User: The target is rat profilin-3: MGDWKGYISAVLRDQRIDDVAIVGHSDNRCVWASRPGGLLAAISPQEVGVLTGPDRHTFLQTGLSVAGRRCCVIRDYLLAEGDGVLDARTKGLDGRAICVGHTPRALLVLMGRRGVHGGILNKTVHDLIGGLREQCS

The starting minibinder is: SRMQMMIFLMAMLPREQARRFVRKRGLTKRDLRRMIRWIRRNAAKNKQMRELMETLEEIAREMN

The predicted pose of the binder on its target:
């Protein structure tokens, strides 16, 4: 999966972004590419199943896992027409913003550096996937 | 580059949606040939990129 290196590098040019992964969500729920040595490389098929599954309510109360880390879900519009983004935050002392964007074949997952507001990641993900929605509708 | 980012985005699309993307963006046969060349040189071993390259080749042939 080294062929996605240019995309990963382009996303990481924004110094507020600490990690990024591109993760299949359909027939192949594996990480297609991620930052070398980054935490998001550990995203599992089971975690993808929860993120894209039909139950949109349980994780709002109990949280979910991303790359083995427990997260609170802040807002879930991942499968919503006209949006496509889920905002989350890791639990614990280092609490990091997590943002997930939906594309037809993959999820785009970003993690912010310490102290970075989730709204910044939300806008970045919307910008990255927004062209796809407009072009394909 | 803009072209490279467009290639990556299209690789996230199924074949029919990639066709619509090309049409809606007004990409020319020359644009597609540039993208195909880049994929062939830089990303030919990647499954998603090979699938996209095949789709772009089909579209480019149809433009004649």
């Amino acid at each position: 999966m080294g062929d996605w290196k240019g995309y990963i590098s382009a996303v990481l040019r924004d110094q507020r972004i600490d990690d990024v992964a591109i993760v299949g969500h359909s027939d192949n729920r594996c990480v297609w590419a991620s930052r070398p040595g980054g935490l998001l490389a550990a995203i599992s098929p089971q975690e993808v199943g929860v993120l894209t599954g039909p139950d949109r309510h349980t994780f709002l109360q109990t949280g979910l896992s991303v790359a083995g880390r427990r997260c609170c879900v802040i807002r879930d519009y991942l499968l919503a027409e006209g949006d496509g983004v889920l905002d989350a935050r890791t639990k614990g002392l280092d609490g990091r913003a997590i943002c997930v964007g939906h594309t037809p074949r993959a999820l785009l997952v970003l993690m912010g550096r310490r102290g970075v507001h989730g709204g910044i990641l939300n806008k970045t993900v919307h910008d990255l996937i927004g062209g796809l929605r407009e072009q394909c509708s | 580059s803009r072209m490279q980012m467009m290639i990556f985005l299209m690789a996230m699309l199924p074949r029919e949606q990639a066709r619509r993307f090309v049409r809606k963006r007004g990409l020319t046969k020359r644009d597609l040939r540039r993208m195909i060349r880049w994929i062939r040189r830089n990303a030919a071993k990647n499954k998603q990129m090979r699938e996209l390259m095949e789709t772009l080749e089909e579209i480019a042939r149809e433009m004649n």

Where do they meet?

Model: Binder helix 1 lies against the target's Trp4, Tyr7 and Leu132, and helix 2 against its Gln135 and Cys136. Helix 4 and the preceding loop reach the target's Asp3, Trp4, Trp32 and Arg105. All structures and binding outcomes here are computed predictions, not measurements.

User: What happens with Met12Leu, Asn46Ser and Met49Leu in the binder?

Model: The design scores far above the start and becomes the current lead. In helix 1, Leu12 trades the target's Tyr7 and Ile22 for Leu132. Loop residue Ser46 adds a hydrogen bond to target Trp4, and Leu49 in helix 4 adds contact with target Asp3. This step alone cannot divide the credit.

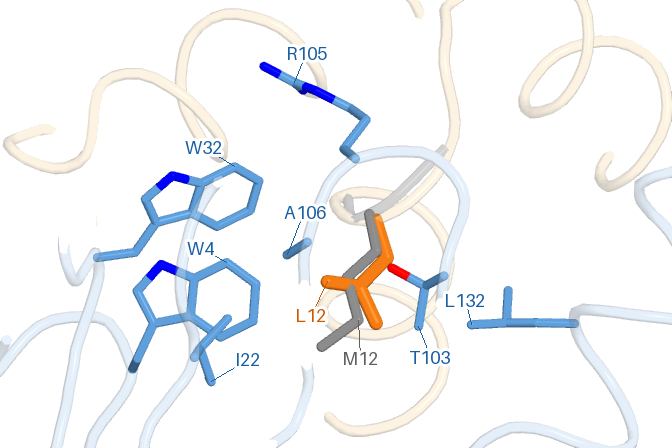
Met12Leu, old side chain gray and new orange, with target residues including Trp4, Ile22 and Leu132 in blue. Only one of the repeated predictions is pictured each time, with dashes for its possible hydrogen bonds; the text counts only contacts that most of the models share.

User: And Met5Arg with Gln48Glu?

Model: They rank far worse, with no reliable placement of the binder. Met5 in helix 1 had rested on target Tyr7 and Ala10, and Gln48 in helix 4 on target Trp32 and Arg105. Charge may suit the nonpolar patch at position 5 poorly, though neither substitution is isolated.

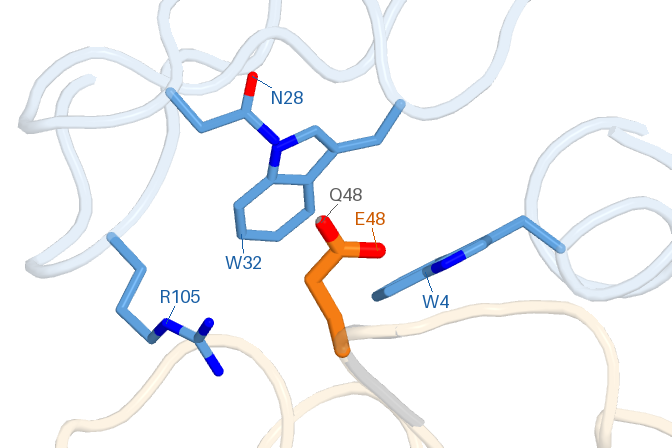
Gln48Glu with target Trp4, Trp32 and Arg105.

User: What about Gln48Glu with Leu49Phe?

Model: They come out about level, so the current lead stays. Glu48 hydrogen-bonds to target Trp4 and Phe49 keeps leucine's partners, while binder Ala11 loses its hydrogen bond to target Arg105. Glutamate's tolerance here suggests that Met5Arg drove the previous drop.

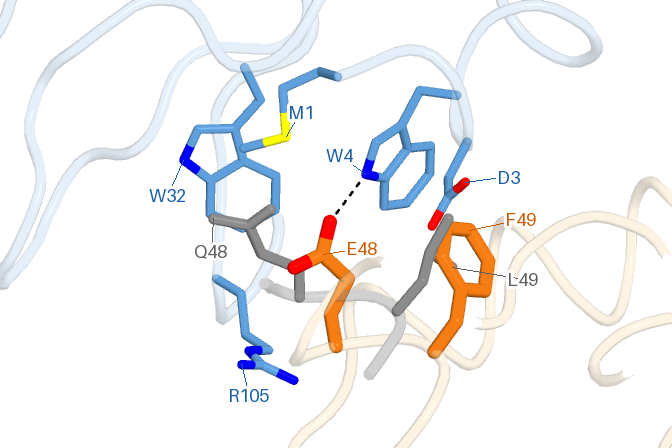
Gln48Glu and Leu49Phe with target Asp3, Trp4 and Trp32.

User: How does Leu13Asp fare?

Model: It is predicted to be very harmful. The leucine, in the loop after helix 1, nestles against target Pro104, Leu132 and Cys136. With aspartate no dependable pose emerges, probably because burying a charge on this hydrophobic surface is costly.

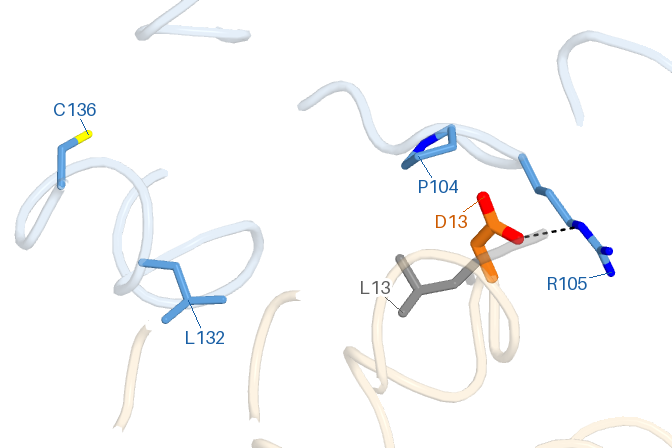
Leu13Asp with target Pro104, Leu132 and Cys136.

User: And Leu12Met?

Model: It comes out ahead and becomes the current lead. Methionine keeps leucine's contacts, including the backbone hydrogen bond with target Arg105, and adds the target's Tyr7, Ile22 and Leu108. Its longer, flexible chain seems to fill the pocket better, so the first step's gain probably came from position 46, 49 or both.

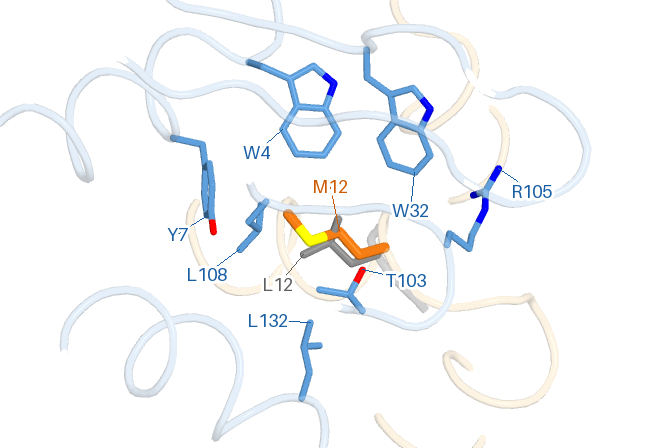
Leu12Met with target Trp4, Tyr7 and Leu108.

User: What do Met12Tyr and Gln48Trp do?

Model: They score far below the current lead, and the binder's position becomes uncertain. Bulky rings may crowd Met12's pocket or Gln48's place beside target Trp32, but the two effects cannot be separated.

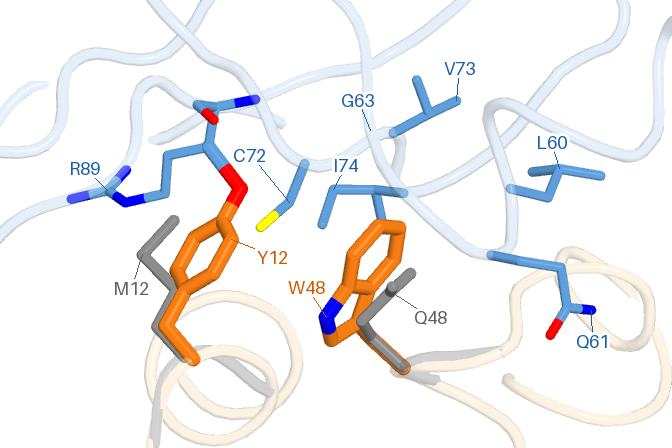
Met12Tyr and Gln48Trp, the old binder overlaid on the new pose, with target Leu60, Ile74 and Arg89.

User: How about Leu49Met?

Model: It ranks far worse. Methionine still touches target Trp4 but no longer Asp3, and binder Leu13, Pro14 and Gln17 each lose a contact. Branched leucine apparently fits better, although these modest changes hardly explain so large a drop.

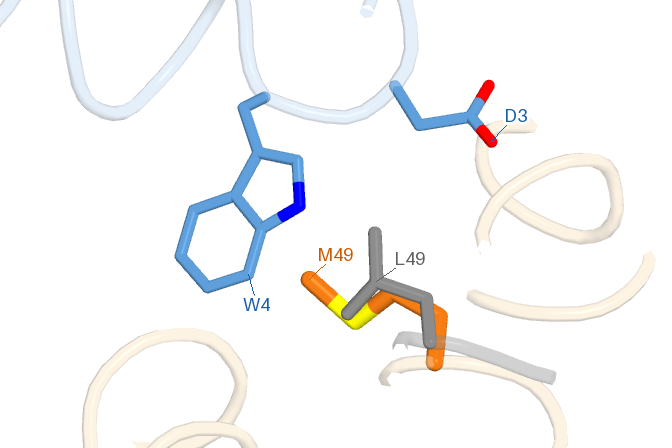
Leu49Met with target Asp3 and Trp4.

User: And Phe8Ile with Glu51Gln?

Model: The pair falls far behind, without a trustworthy pose. Phe8 in helix 1 had covered target Trp4, Gly6 and Tyr7, while Glu51 in helix 4 formed a salt bridge with target Arg105. Losing the flat ring, the charge or both could be responsible.

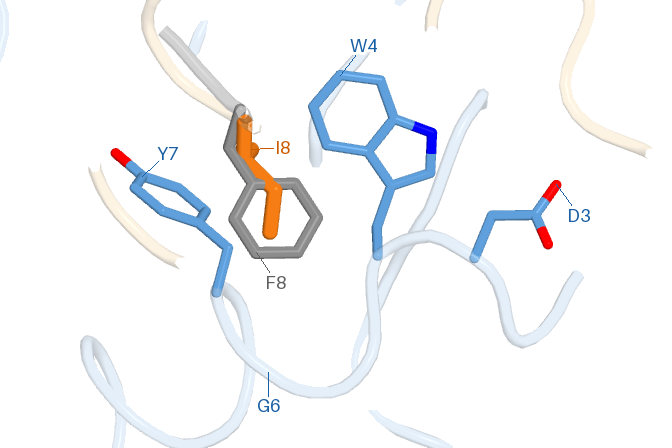
Phe8Ile with target Trp4, Gly6 and Tyr7.

User: What about Lys24Gln with Glu51Asp?

Model: They score below the current lead. Gln24 in helix 2 adds a hydrogen bond to target Gln135's backbone, and Asp51 keeps the salt bridge, but binder Met12, Leu13 and Gln17 lose some packing. The shorter side chains may shift how the binder sits.

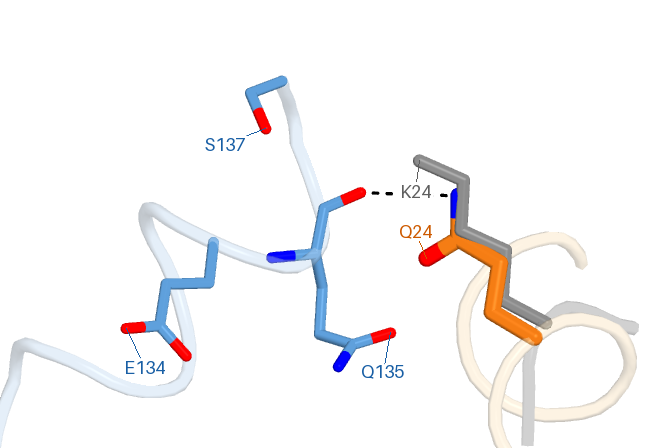
Lys24Gln with target Glu134, Gln135 and Ser137.

User: How do Lys45Glu and Gln48Glu fare?

Model: Together they are predicted to be harmful. Loop residue Lys45 had made a backbone hydrogen bond to target Asp3, whereas Glu45 puts a negative charge near that aspartate. Glu48 still rests on target Trp32, making repulsion at position 45 the likelier cause.

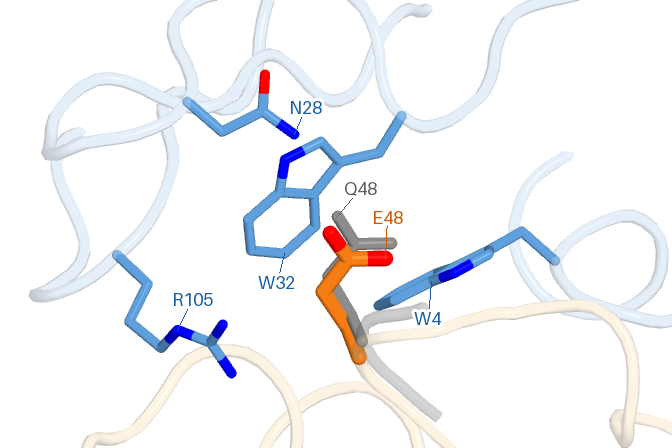
Gln48Glu with target Trp4, Asn28 and Trp32.

User: And Pro14Ser with Gln17Glu?

Model: They rank slightly better and are carried forward. In the loop, Ser14 only grazes target Pro104 and Arg105, where proline had packed. Glu17 in helix 2 retains target Pro104 and Cys136. Binder Met12 loses target Leu108 and binder Leu49 loses target Asp3, so the contacts don't explain the gain.

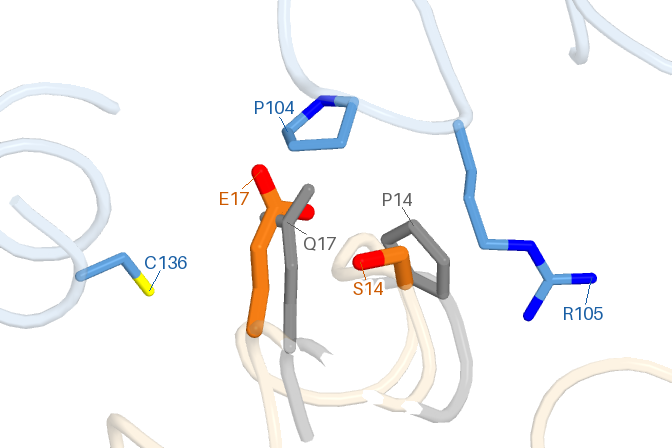
Pro14Ser and Gln17Glu with target Pro104, Arg105 and Cys136.

User: What do Ser14Glu and Glu17Gln do?

Model: This design comes out slightly ahead and becomes the current lead. Glu14 packs against target Arg105, and Gln17 keeps the same partners. Opposite charges may help at position 14, though no salt bridge appears there and neither substitution is tested alone.

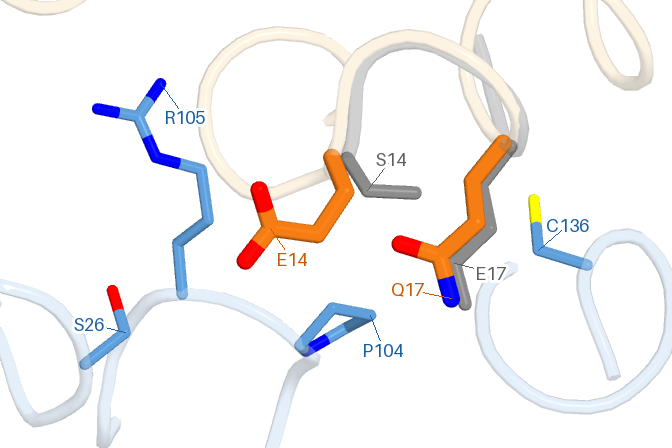
Ser14Glu and Glu17Gln with target Pro104, Arg105 and Cys136.

User: How about Lys45His?

Model: It is predicted to be harmless but no improvement, so Lys45 stays. The hydrogen bond to target Asp3 persists, presumably because it uses the binder's backbone.

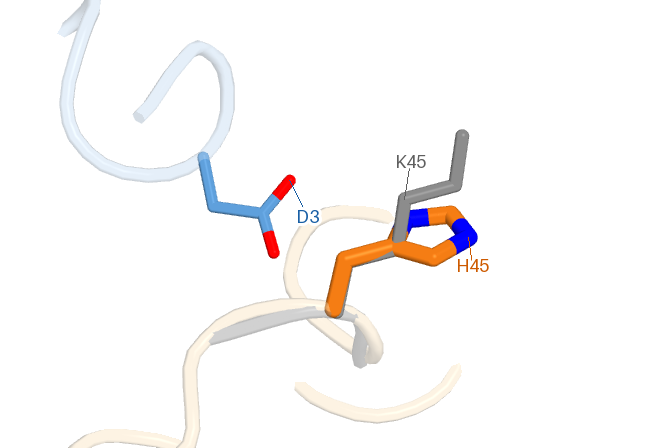
Lys45His with target Asp3.

User: And Glu14Gln, Lys45Arg and Leu49Met together?

Model: They rank worse. Gln14 and Arg45 preserve their positions' contacts, while Met49 again misses target Asp3, which Leu49 touches in the current lead. Methionine is the main suspect given its earlier result, though the lost charge at position 14 may contribute.

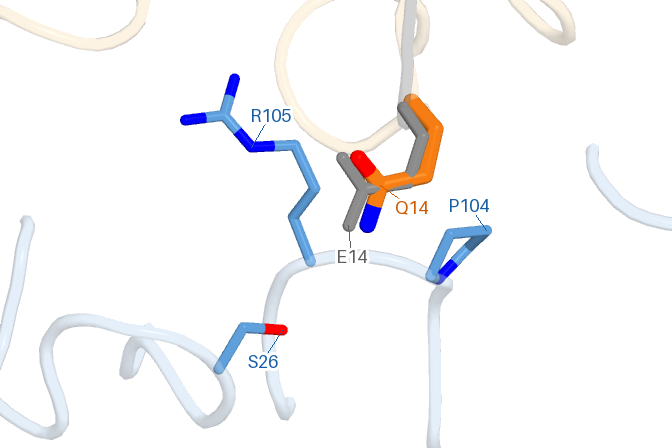
Glu14Gln with target Ser26, Pro104 and Arg105.

User: What about Glu14Gln with Arg20His?

Model: They come out behind. Gln14 stays against target Arg105. His20 in helix 2 keeps the hydrogen bond to target Cys136's backbone and adds packing there and on Gln135. However, binder Leu13 and Gln17 lose that cysteine, and binder Phe21 loses target Leu132. Histidine may displace its neighbours, but its effect isn't isolated.

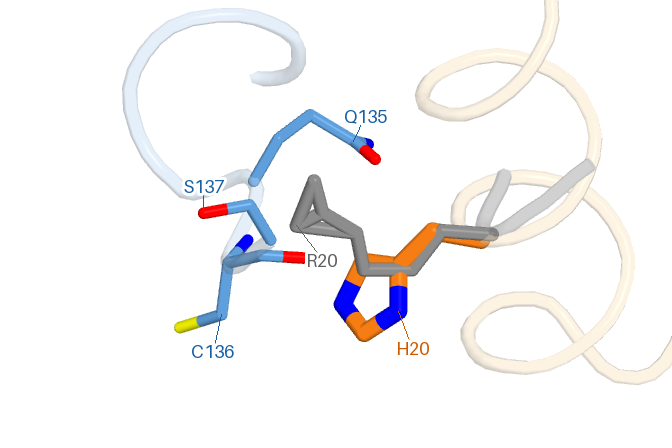
Arg20His with target Gln135, Cys136 and Ser137.

User: Which design ranks best overall?

Model: The one carrying Pro14Glu, Asn46Ser and Met49Leu, which scores far above the start with a confidently predicted interface: SRMQMMIFLMAMLEREQARRFVRKRGLTKRDLRRMIRWIRRNAAKSKQLRELMETLEEIAREMN

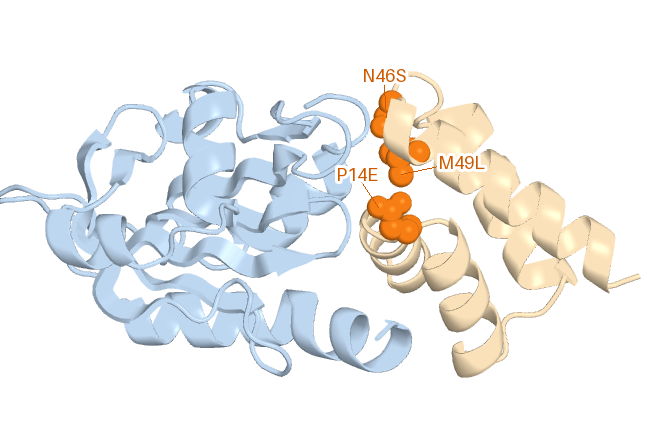
The final complex, target pale blue and binder pale orange, with side chains that differ from the start as orange spheres.

User: What does this target want from a binder?

Model: The predictions favor a closely fitted hydrophobic core. Single substitutions support flexible Met12 by the target's Trp4 and Tyr7, nonpolar Leu13 on its Pro104 and Leu132, and branched Leu49 against its Asp3 and Trp4.

Combined substitutions suggest, less firmly, keeping the binder's nonpolar Met5, aromatic Phe8 and small, hydrogen-bonding Ser46. They also point to acidic Glu14 and Glu51 near target Arg105, and long, basic Arg20 and Lys24 along the target's C-terminal end.

The predictions disfavor aspartate at binder position 13 and methionine at 49. Arginine at 5, a negative charge at 45 and large rings at 12 and 48 together also look best avoided.